Mutating a minibinder against a Leptospira hemerythrin-like protein

The binder covers a helical surface of a hemerythrin-like domain-containing protein from Leptospira, where leucine, isoleucine and aromatic side chains lie among small alanines and serines and a few larger polar residues. It is a 71-residue minibinder that meets this surface mainly through its second and third helices. Nothing here comes from experiment: structures and binding effects alike are computed.

Target sequence, possibly one domain of the full protein: MELIGKLKKQHQIVNEYAHQIESEIDKANPNIGHLVELLSIFSASLLFHLNVEDMELYLKMEHYTHNSPTLVSLFEQYQKTMFGLKDTLLDYASKYSDPLTIEMNFTNFKEETTEILGHLRKRIDREESEFYPLIEEILRKLSTEQQVAK

Starting binder sequence: SEYERRRREVEEALWAIRPELLQEVYEIYRAAGLSEEAVRRAIRGLAAVYGIPPREADRLVEEFKREYAAQ

Every mutation is in the binder. Each variant is made from the running best and compared with it, beginning with the starting design.

1. Weaker or stronger: the binder with V49L, which lengthens a helix 3 valine resting on target I13 and Y17? Weaker, by prediction, so the starting design stays. The variant cannot be placed reliably on the target, which leaves its contacts unknown. Leucine is hydrophobic like valine, so the likely problem is its extra length or different branching.

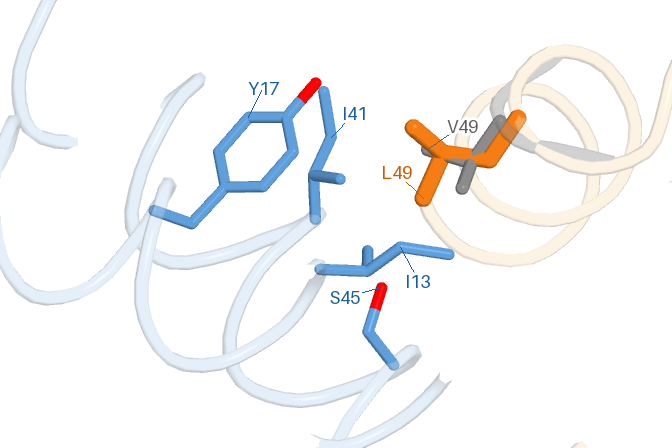
V49L with target I13, Y17, I41 and S45, showing the old side chain in gray, the new one in orange and target residues in blue. Throughout, dashed lines are the polar contacts of just the one model drawn; only those that persist from model to model count as bonds in the text.

2. Binder V25, on helix 2, sits against target L47 and F48, so if I introduce V25F, does binding go down? Yes, predicted binding drops sharply, and valine is kept. No dependable model of the complex emerges. An aromatic ring suits these greasy neighbors chemically, but probably needs more room than the site offers.

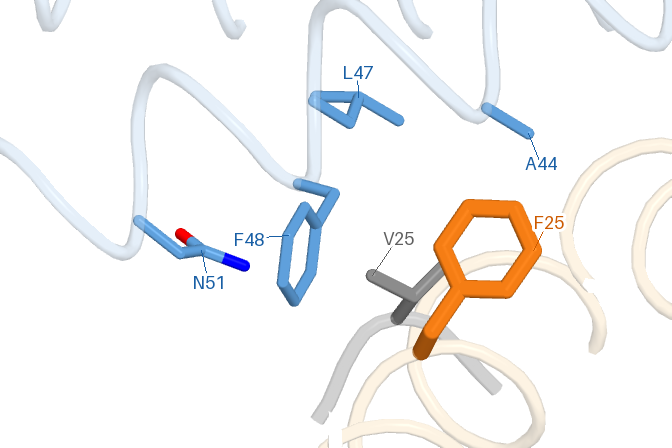
V25F with target A44, L47, F48 and N51.

3. Binder W15 on helix 1 grazes target K6, and binder G45 on helix 3 grazes target I41. How would W15L with G45V change the interaction? It would weaken it greatly, the prediction says, and neither mutation is kept. The bound arrangement is uncertain. Losing the broad tryptophan ring could matter, as could adding a side chain where glycine allows a close approach.

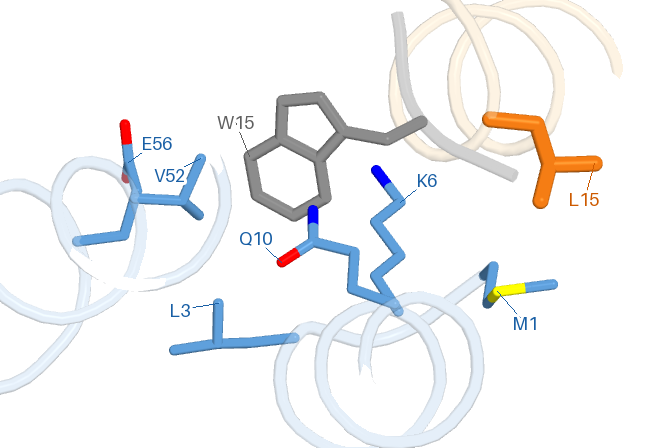
W15L, overlaid on the earlier design's pose, with target M1, L3, K6, Q10, V52 and E56.

4. On helix 3, binder R41 brushes target V36, E37 and S40, while binder L46 lies on target A44, S45 and F48. Weaker or stronger: the binder with R41M and L46G? Much weaker as modelled, and the pair is set aside. Its new contacts cannot be read. Glycine removes the leucine's packing surface and may loosen the helix, though the lost arginine charge could also contribute.

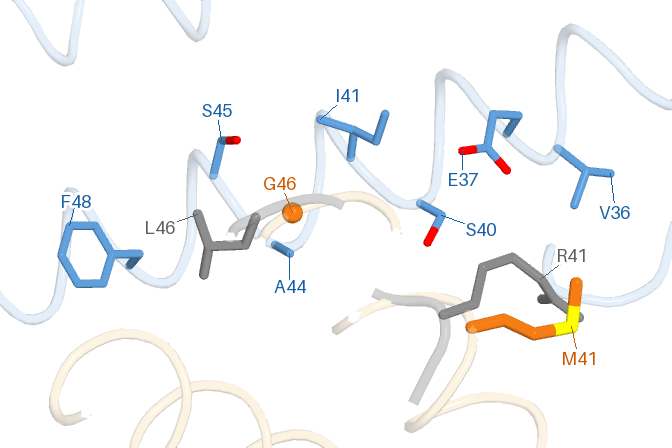
L46G and R41M, overlaid on the earlier design's pose, with target V36, E37, S40, I41, A44, S45 and F48.

5. So if I introduce L46E alone, replacing the leucine that covers target A44, S45 and F48, does binding go down? Yes, computed binding falls steeply, and leucine stays. The variant finds no convincing position on the target. Burying a carboxylate beside alanine and phenylalanine would strip away its water with little in return, a plausible reason for the loss.

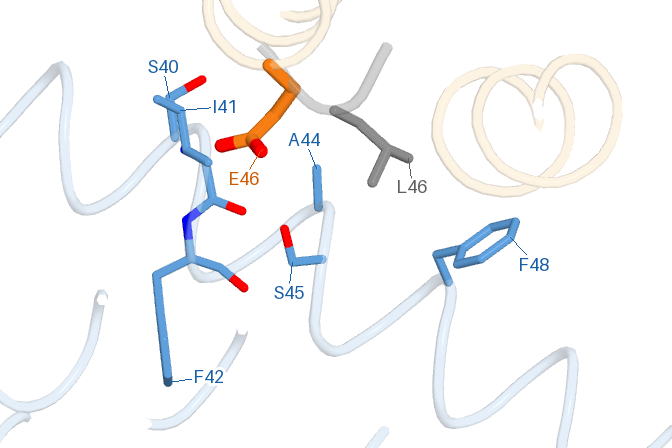
L46E, overlaid on the earlier design's pose, with target S40, I41, F42, A44, S45 and F48.

6. How would L14W, at a helix 1 leucine with no lasting target contact, change the interaction? It is expected to weaken it, and is not carried forward. The modelled complex is unreliable, and contacts do not explain the result. The bulky ring may disturb how helix 1 sits against the rest of the binder or the target.

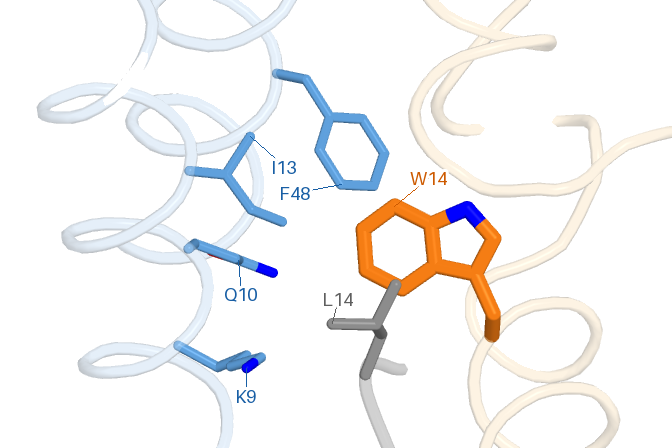
L14W, overlaid on the earlier design's pose, with target K9, Q10, I13 and F48.

7. Binder A13 on helix 1 has no consistent partner on the target, whereas binder V49 touches target I13 and Y17. Weaker or stronger: the binder with A13P and V49L? Weaker in the prediction, leaving the running best unchanged. Its placement is unresolved. Proline tends to break helices, but V49L alone gives a similar setback, so no separate cost can be assigned to A13P.

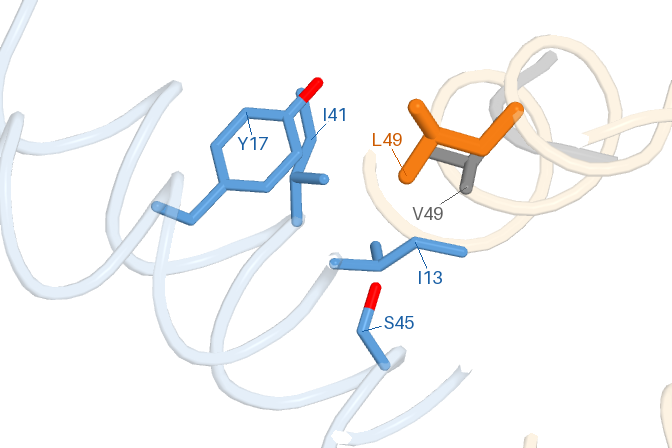
V49L with target I13, Y17, I41 and S45.

8. Binder E24 on helix 2 leans on target N51, and binder G45 just reaches target I41, so if I introduce E24S and G45M, does binding go down? Yes, it is predicted to drop a long way, and both are discarded. There is no trustworthy complex to inspect. Serine may be too short to reach the asparagine, methionine may crowd the isoleucine, or both.

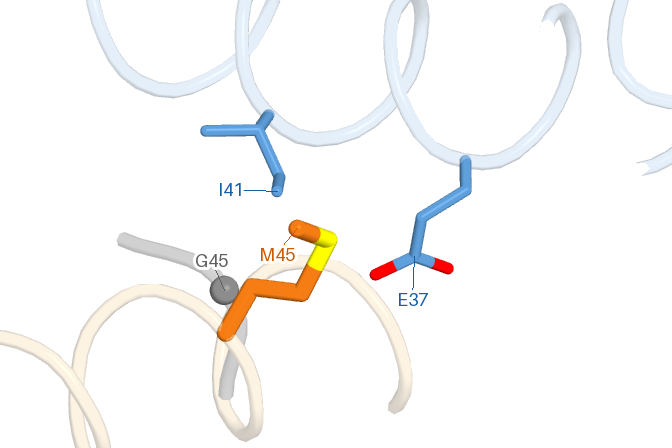
G45M, overlaid on the earlier design's pose, with target E37 and I41.

9. Binder L14 makes no regular target contact, while binder V49 meets target I13 and Y17. How would L14W with V49M change the interaction? It would weaken it severely, as computed, so the starting design remains. How this variant would dock is unclear. The loss exceeds that of L14W alone, which suggests that methionine, like leucine, fits position 49 less well than valine.

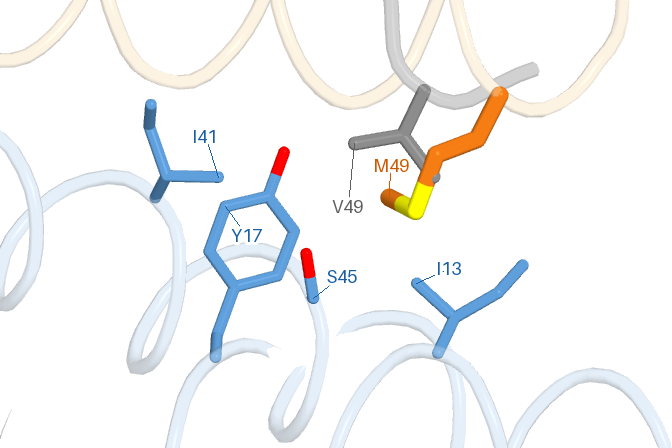
V49M with target I13, Y17, I41 and S45.

10. Weaker or stronger: the binder with L46V, which shortens the leucine lying across target A44, S45 and F48? Far weaker, by prediction, and leucine is retained. No clear binding geometry comes out. Hydrophobic character alone seems insufficient here: valine has less reach, and its branching next to the backbone is less favorable in a helix.

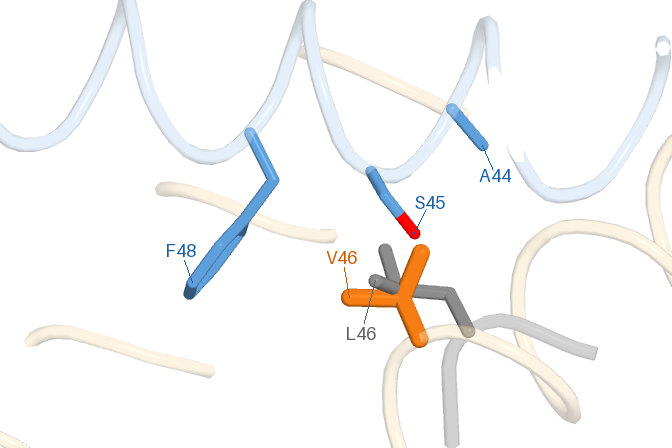
L46V with target A44, S45 and F48.

11. Neither E12 nor L14 on the binder's helix 1 touches the target steadily, so if I introduce E12Y and L14G, does binding go down? No, predicted binding goes up substantially, and this variant becomes the running best. The new residues make no steady target contact either. Elsewhere, binder W15 now rests on target K9 and Q10, binder L34 leaves target A93, and binder E9 comes near the like charge of target E56. The benefit appears indirect, perhaps a resettling of helix 1 that brings the tryptophan into use, and neither mutation can be credited alone.

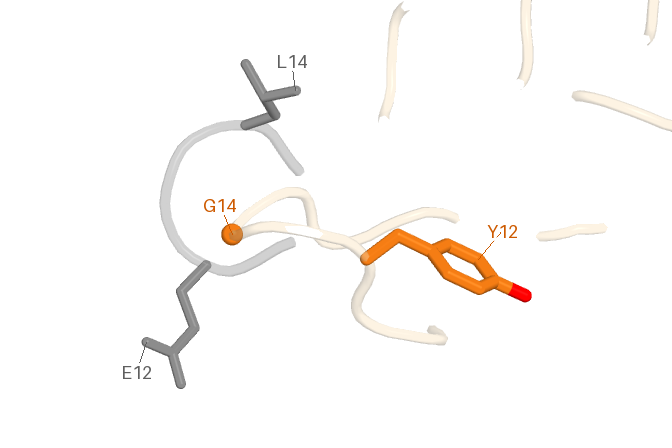
L14G and E12Y, with the old binder overlaid on the new pose and no target residue near enough to draw.

12. Binder Y29 on helix 2 lies against target S43, A44, L47 and L90, and hydrogen-bonds to the backbone of that serine and alanine. How would Y29F change the interaction? It would strengthen it, according to the prediction, and it joins E12Y and L14G in the running best. The ring keeps the same neighbors without the hydrogen bonds. Binder L34 regains target A93, and binder R41 settles on target S40 and hydrogen-bonds to the backbone of target S97. Binder E9 moves away from target E56, while binder W15 loses touch with target K9 and I13. The hydroxyl may cost more to bury than its bonds repay.

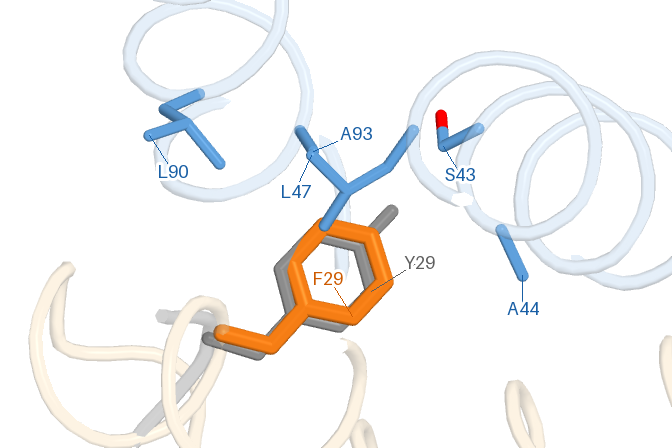
Y29F with target S43, A44, L47, L90 and A93.

13. Binder F29 now covers target S43, A44, L47 and L90, and binder L46 covers target A44, S45 and F48. Weaker or stronger: the binder with F29Y and L46A? Much weaker as computed, so neither is adopted. The contacts are too uncertain to describe. Restoring the hydroxyl undoes a favorable change, and alanine probably leaves a gap where leucine sat, in line with the other short replacements there.

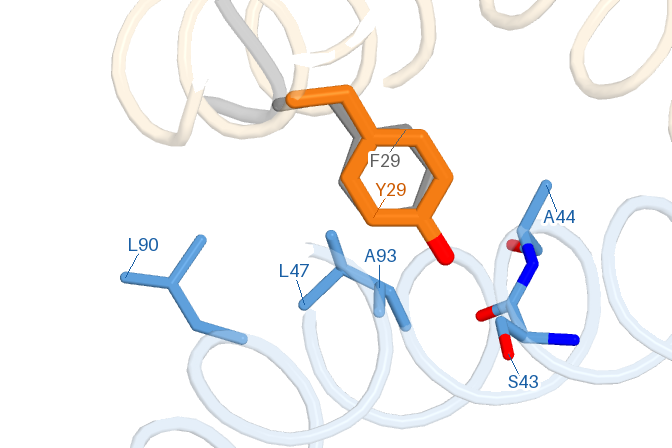
F29Y with target S43, A44, L47, L90 and A93.

14. Binder I28 on helix 2 spans target L47 and L90, and binder G45 skims target I41, so if I introduce I28V and G45I, does binding go down? Yes, modelled binding drops heavily, and the running best stands. The variant has no well-defined seat on the target. Every variant that puts a side chain at position 45 fares badly, hinting at crowding, but each carries a second mutation, here one that trims a hydrophobic side chain.

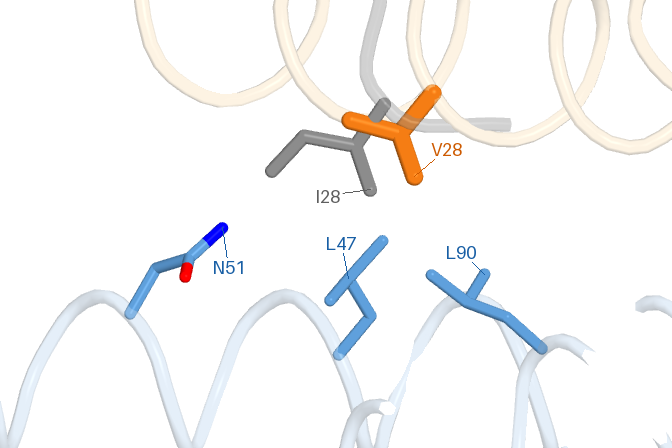
I28V with target L47, N51 and L90.

15. How would V49W, replacing the valine beside target I13 and Y17, change the interaction? It is predicted to weaken it greatly, and valine stays. Where the ring would lie cannot be established. Tryptophan can stack with tyrosine, but together with the leucine and methionine variants, this result suggests a space suited to a compact side chain.

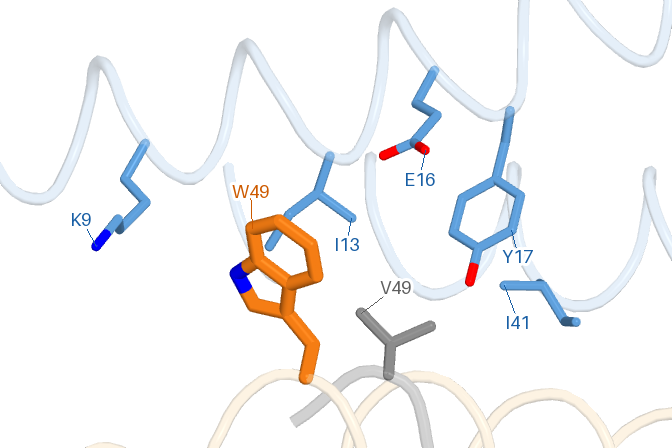
V49W with target K9, I13, E16, Y17 and I41.

16. Binder V25 touches target L47 and F48, and the backbone of binder A42 on helix 3 hydrogen-bonds to target S40. Weaker or stronger: the binder with V25W and A42H? Far weaker in the calculation, and both are dropped. No credible bound structure results. Each mutation puts a ring in place of a small side chain, and either could hold the binder's helices away from the target.

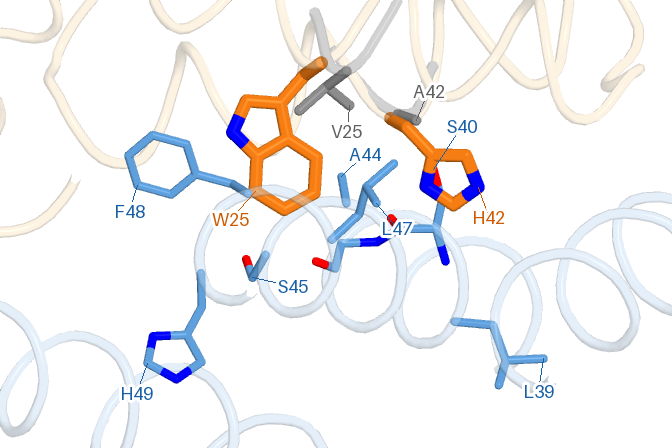
V25W and A42H, overlaid on the earlier design's pose, with target L39, S40, I41, A44, S45, L47, F48 and H49.

17. So if I introduce V25L, adding one carbon to the valine against target L47 and F48, does binding go down? Yes, predicted binding drops sharply, and valine remains. Leucine still touches both residues, but binder E24 loses target N51. At target S40, binder A42 trades its backbone hydrogen bond for simple packing, and binder R41 gains a hydrogen bond. These modest shifts do not fully explain so large a loss, though they suggest that even a little extra bulk displaces the helices.

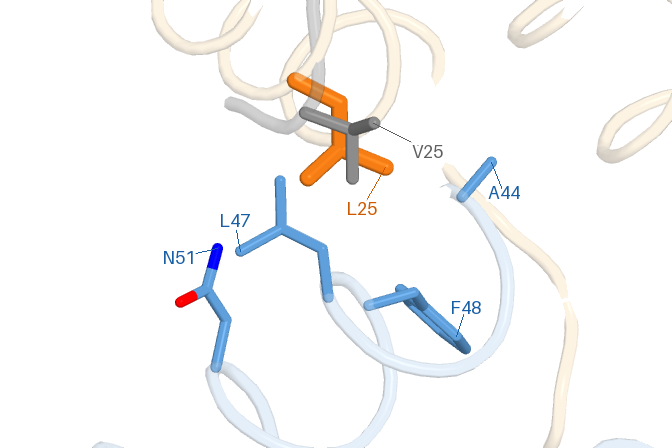
V25L with target A44, L47, F48 and N51.

18. Binder L34, in the loop after helix 2, rests on target A93 and S94, and binder L46 on target A44, S45 and F48. How would L34G with L46A change the interaction? It would be expected to weaken it greatly, and the running best holds. The variant's position on the target is in doubt. Both mutations remove hydrophobic surface, so lost packing is the likely cause, with the share of each unknown.

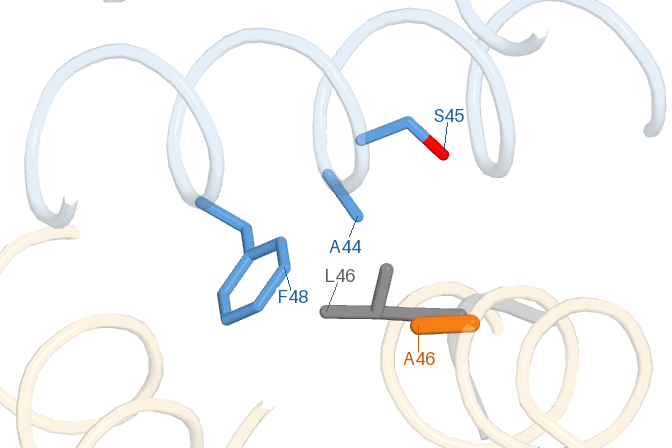
L46A, overlaid on the earlier design's pose, with target A44, S45 and F48.

19. On helix 2, binder L21 touches target F48 and M55, and binder I28 touches target L47 and L90. Weaker or stronger: the binder with L21E and I28Q? Stronger, by prediction, and both enter the running best. Binder E21 keeps target F48 but loses M55. Binder Q28 keeps target L47, loses L90 and hydrogen-bonds to target N51, while binder V25 gains target A44. These long polar side chains probably pack with their carbon stems while their tips reach water or a polar partner. Neither mutation is tested alone.

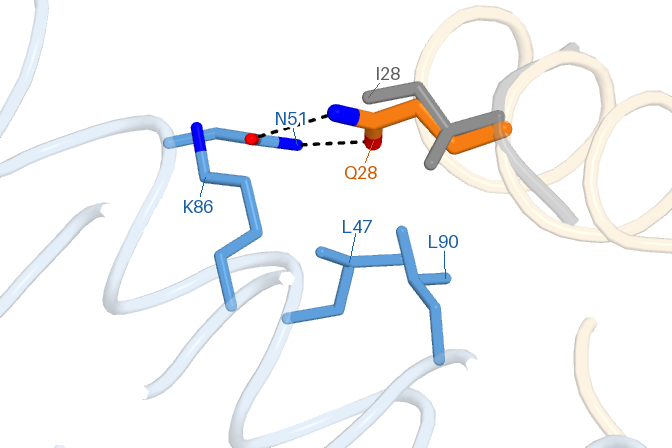
I28Q with target L47, N51, K86 and L90.

The best design overall is variant 19, which carries E12Y, L14G, L21E, I28Q and Y29F. Its interface is modelled with confidence, and it is predicted to bind far better than the starting design.

Its sequence: SEYERRRREVEYAGWAIRPEELQEVYEQFRAAGLSEEAVRRAIRGLAAVYGIPPREADRLVEEFKREYAAQ

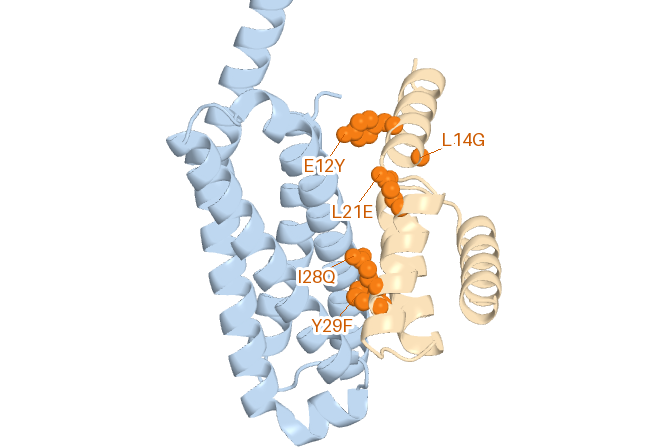
The whole final complex, with the target in pale blue, the binder in pale orange and the side chains that differ from the start as orange spheres.

What does this target want from a binder? The predictions favor a closely fitted hydrophobic center over target A44, L47 and F48, made of valine at binder position 25, phenylalanine rather than tyrosine at 29, and leucine at 46. On one side, binder V49 meets target I13 and Y17, binder Y50 bridges target I13 and F48, and binder I17 also covers target F48. On the other, binder A32 and L34 lie along the target helix running from L90 to S97, and binder R41 and A42 meet target S40.

Beside that center, the predictions favor glutamate at binder position 21 paired with glutamine at 28, which offers a hydrogen bond to target N51. They also favor tyrosine at binder position 12 paired with glycine at 14, apparently through an indirect effect. They argue against larger side chains at binder positions 25 and 49, shorter or acidic ones at 46, and tryptophan at 14. Glycine at 45 also looks safest left alone, although that evidence comes only from paired mutations.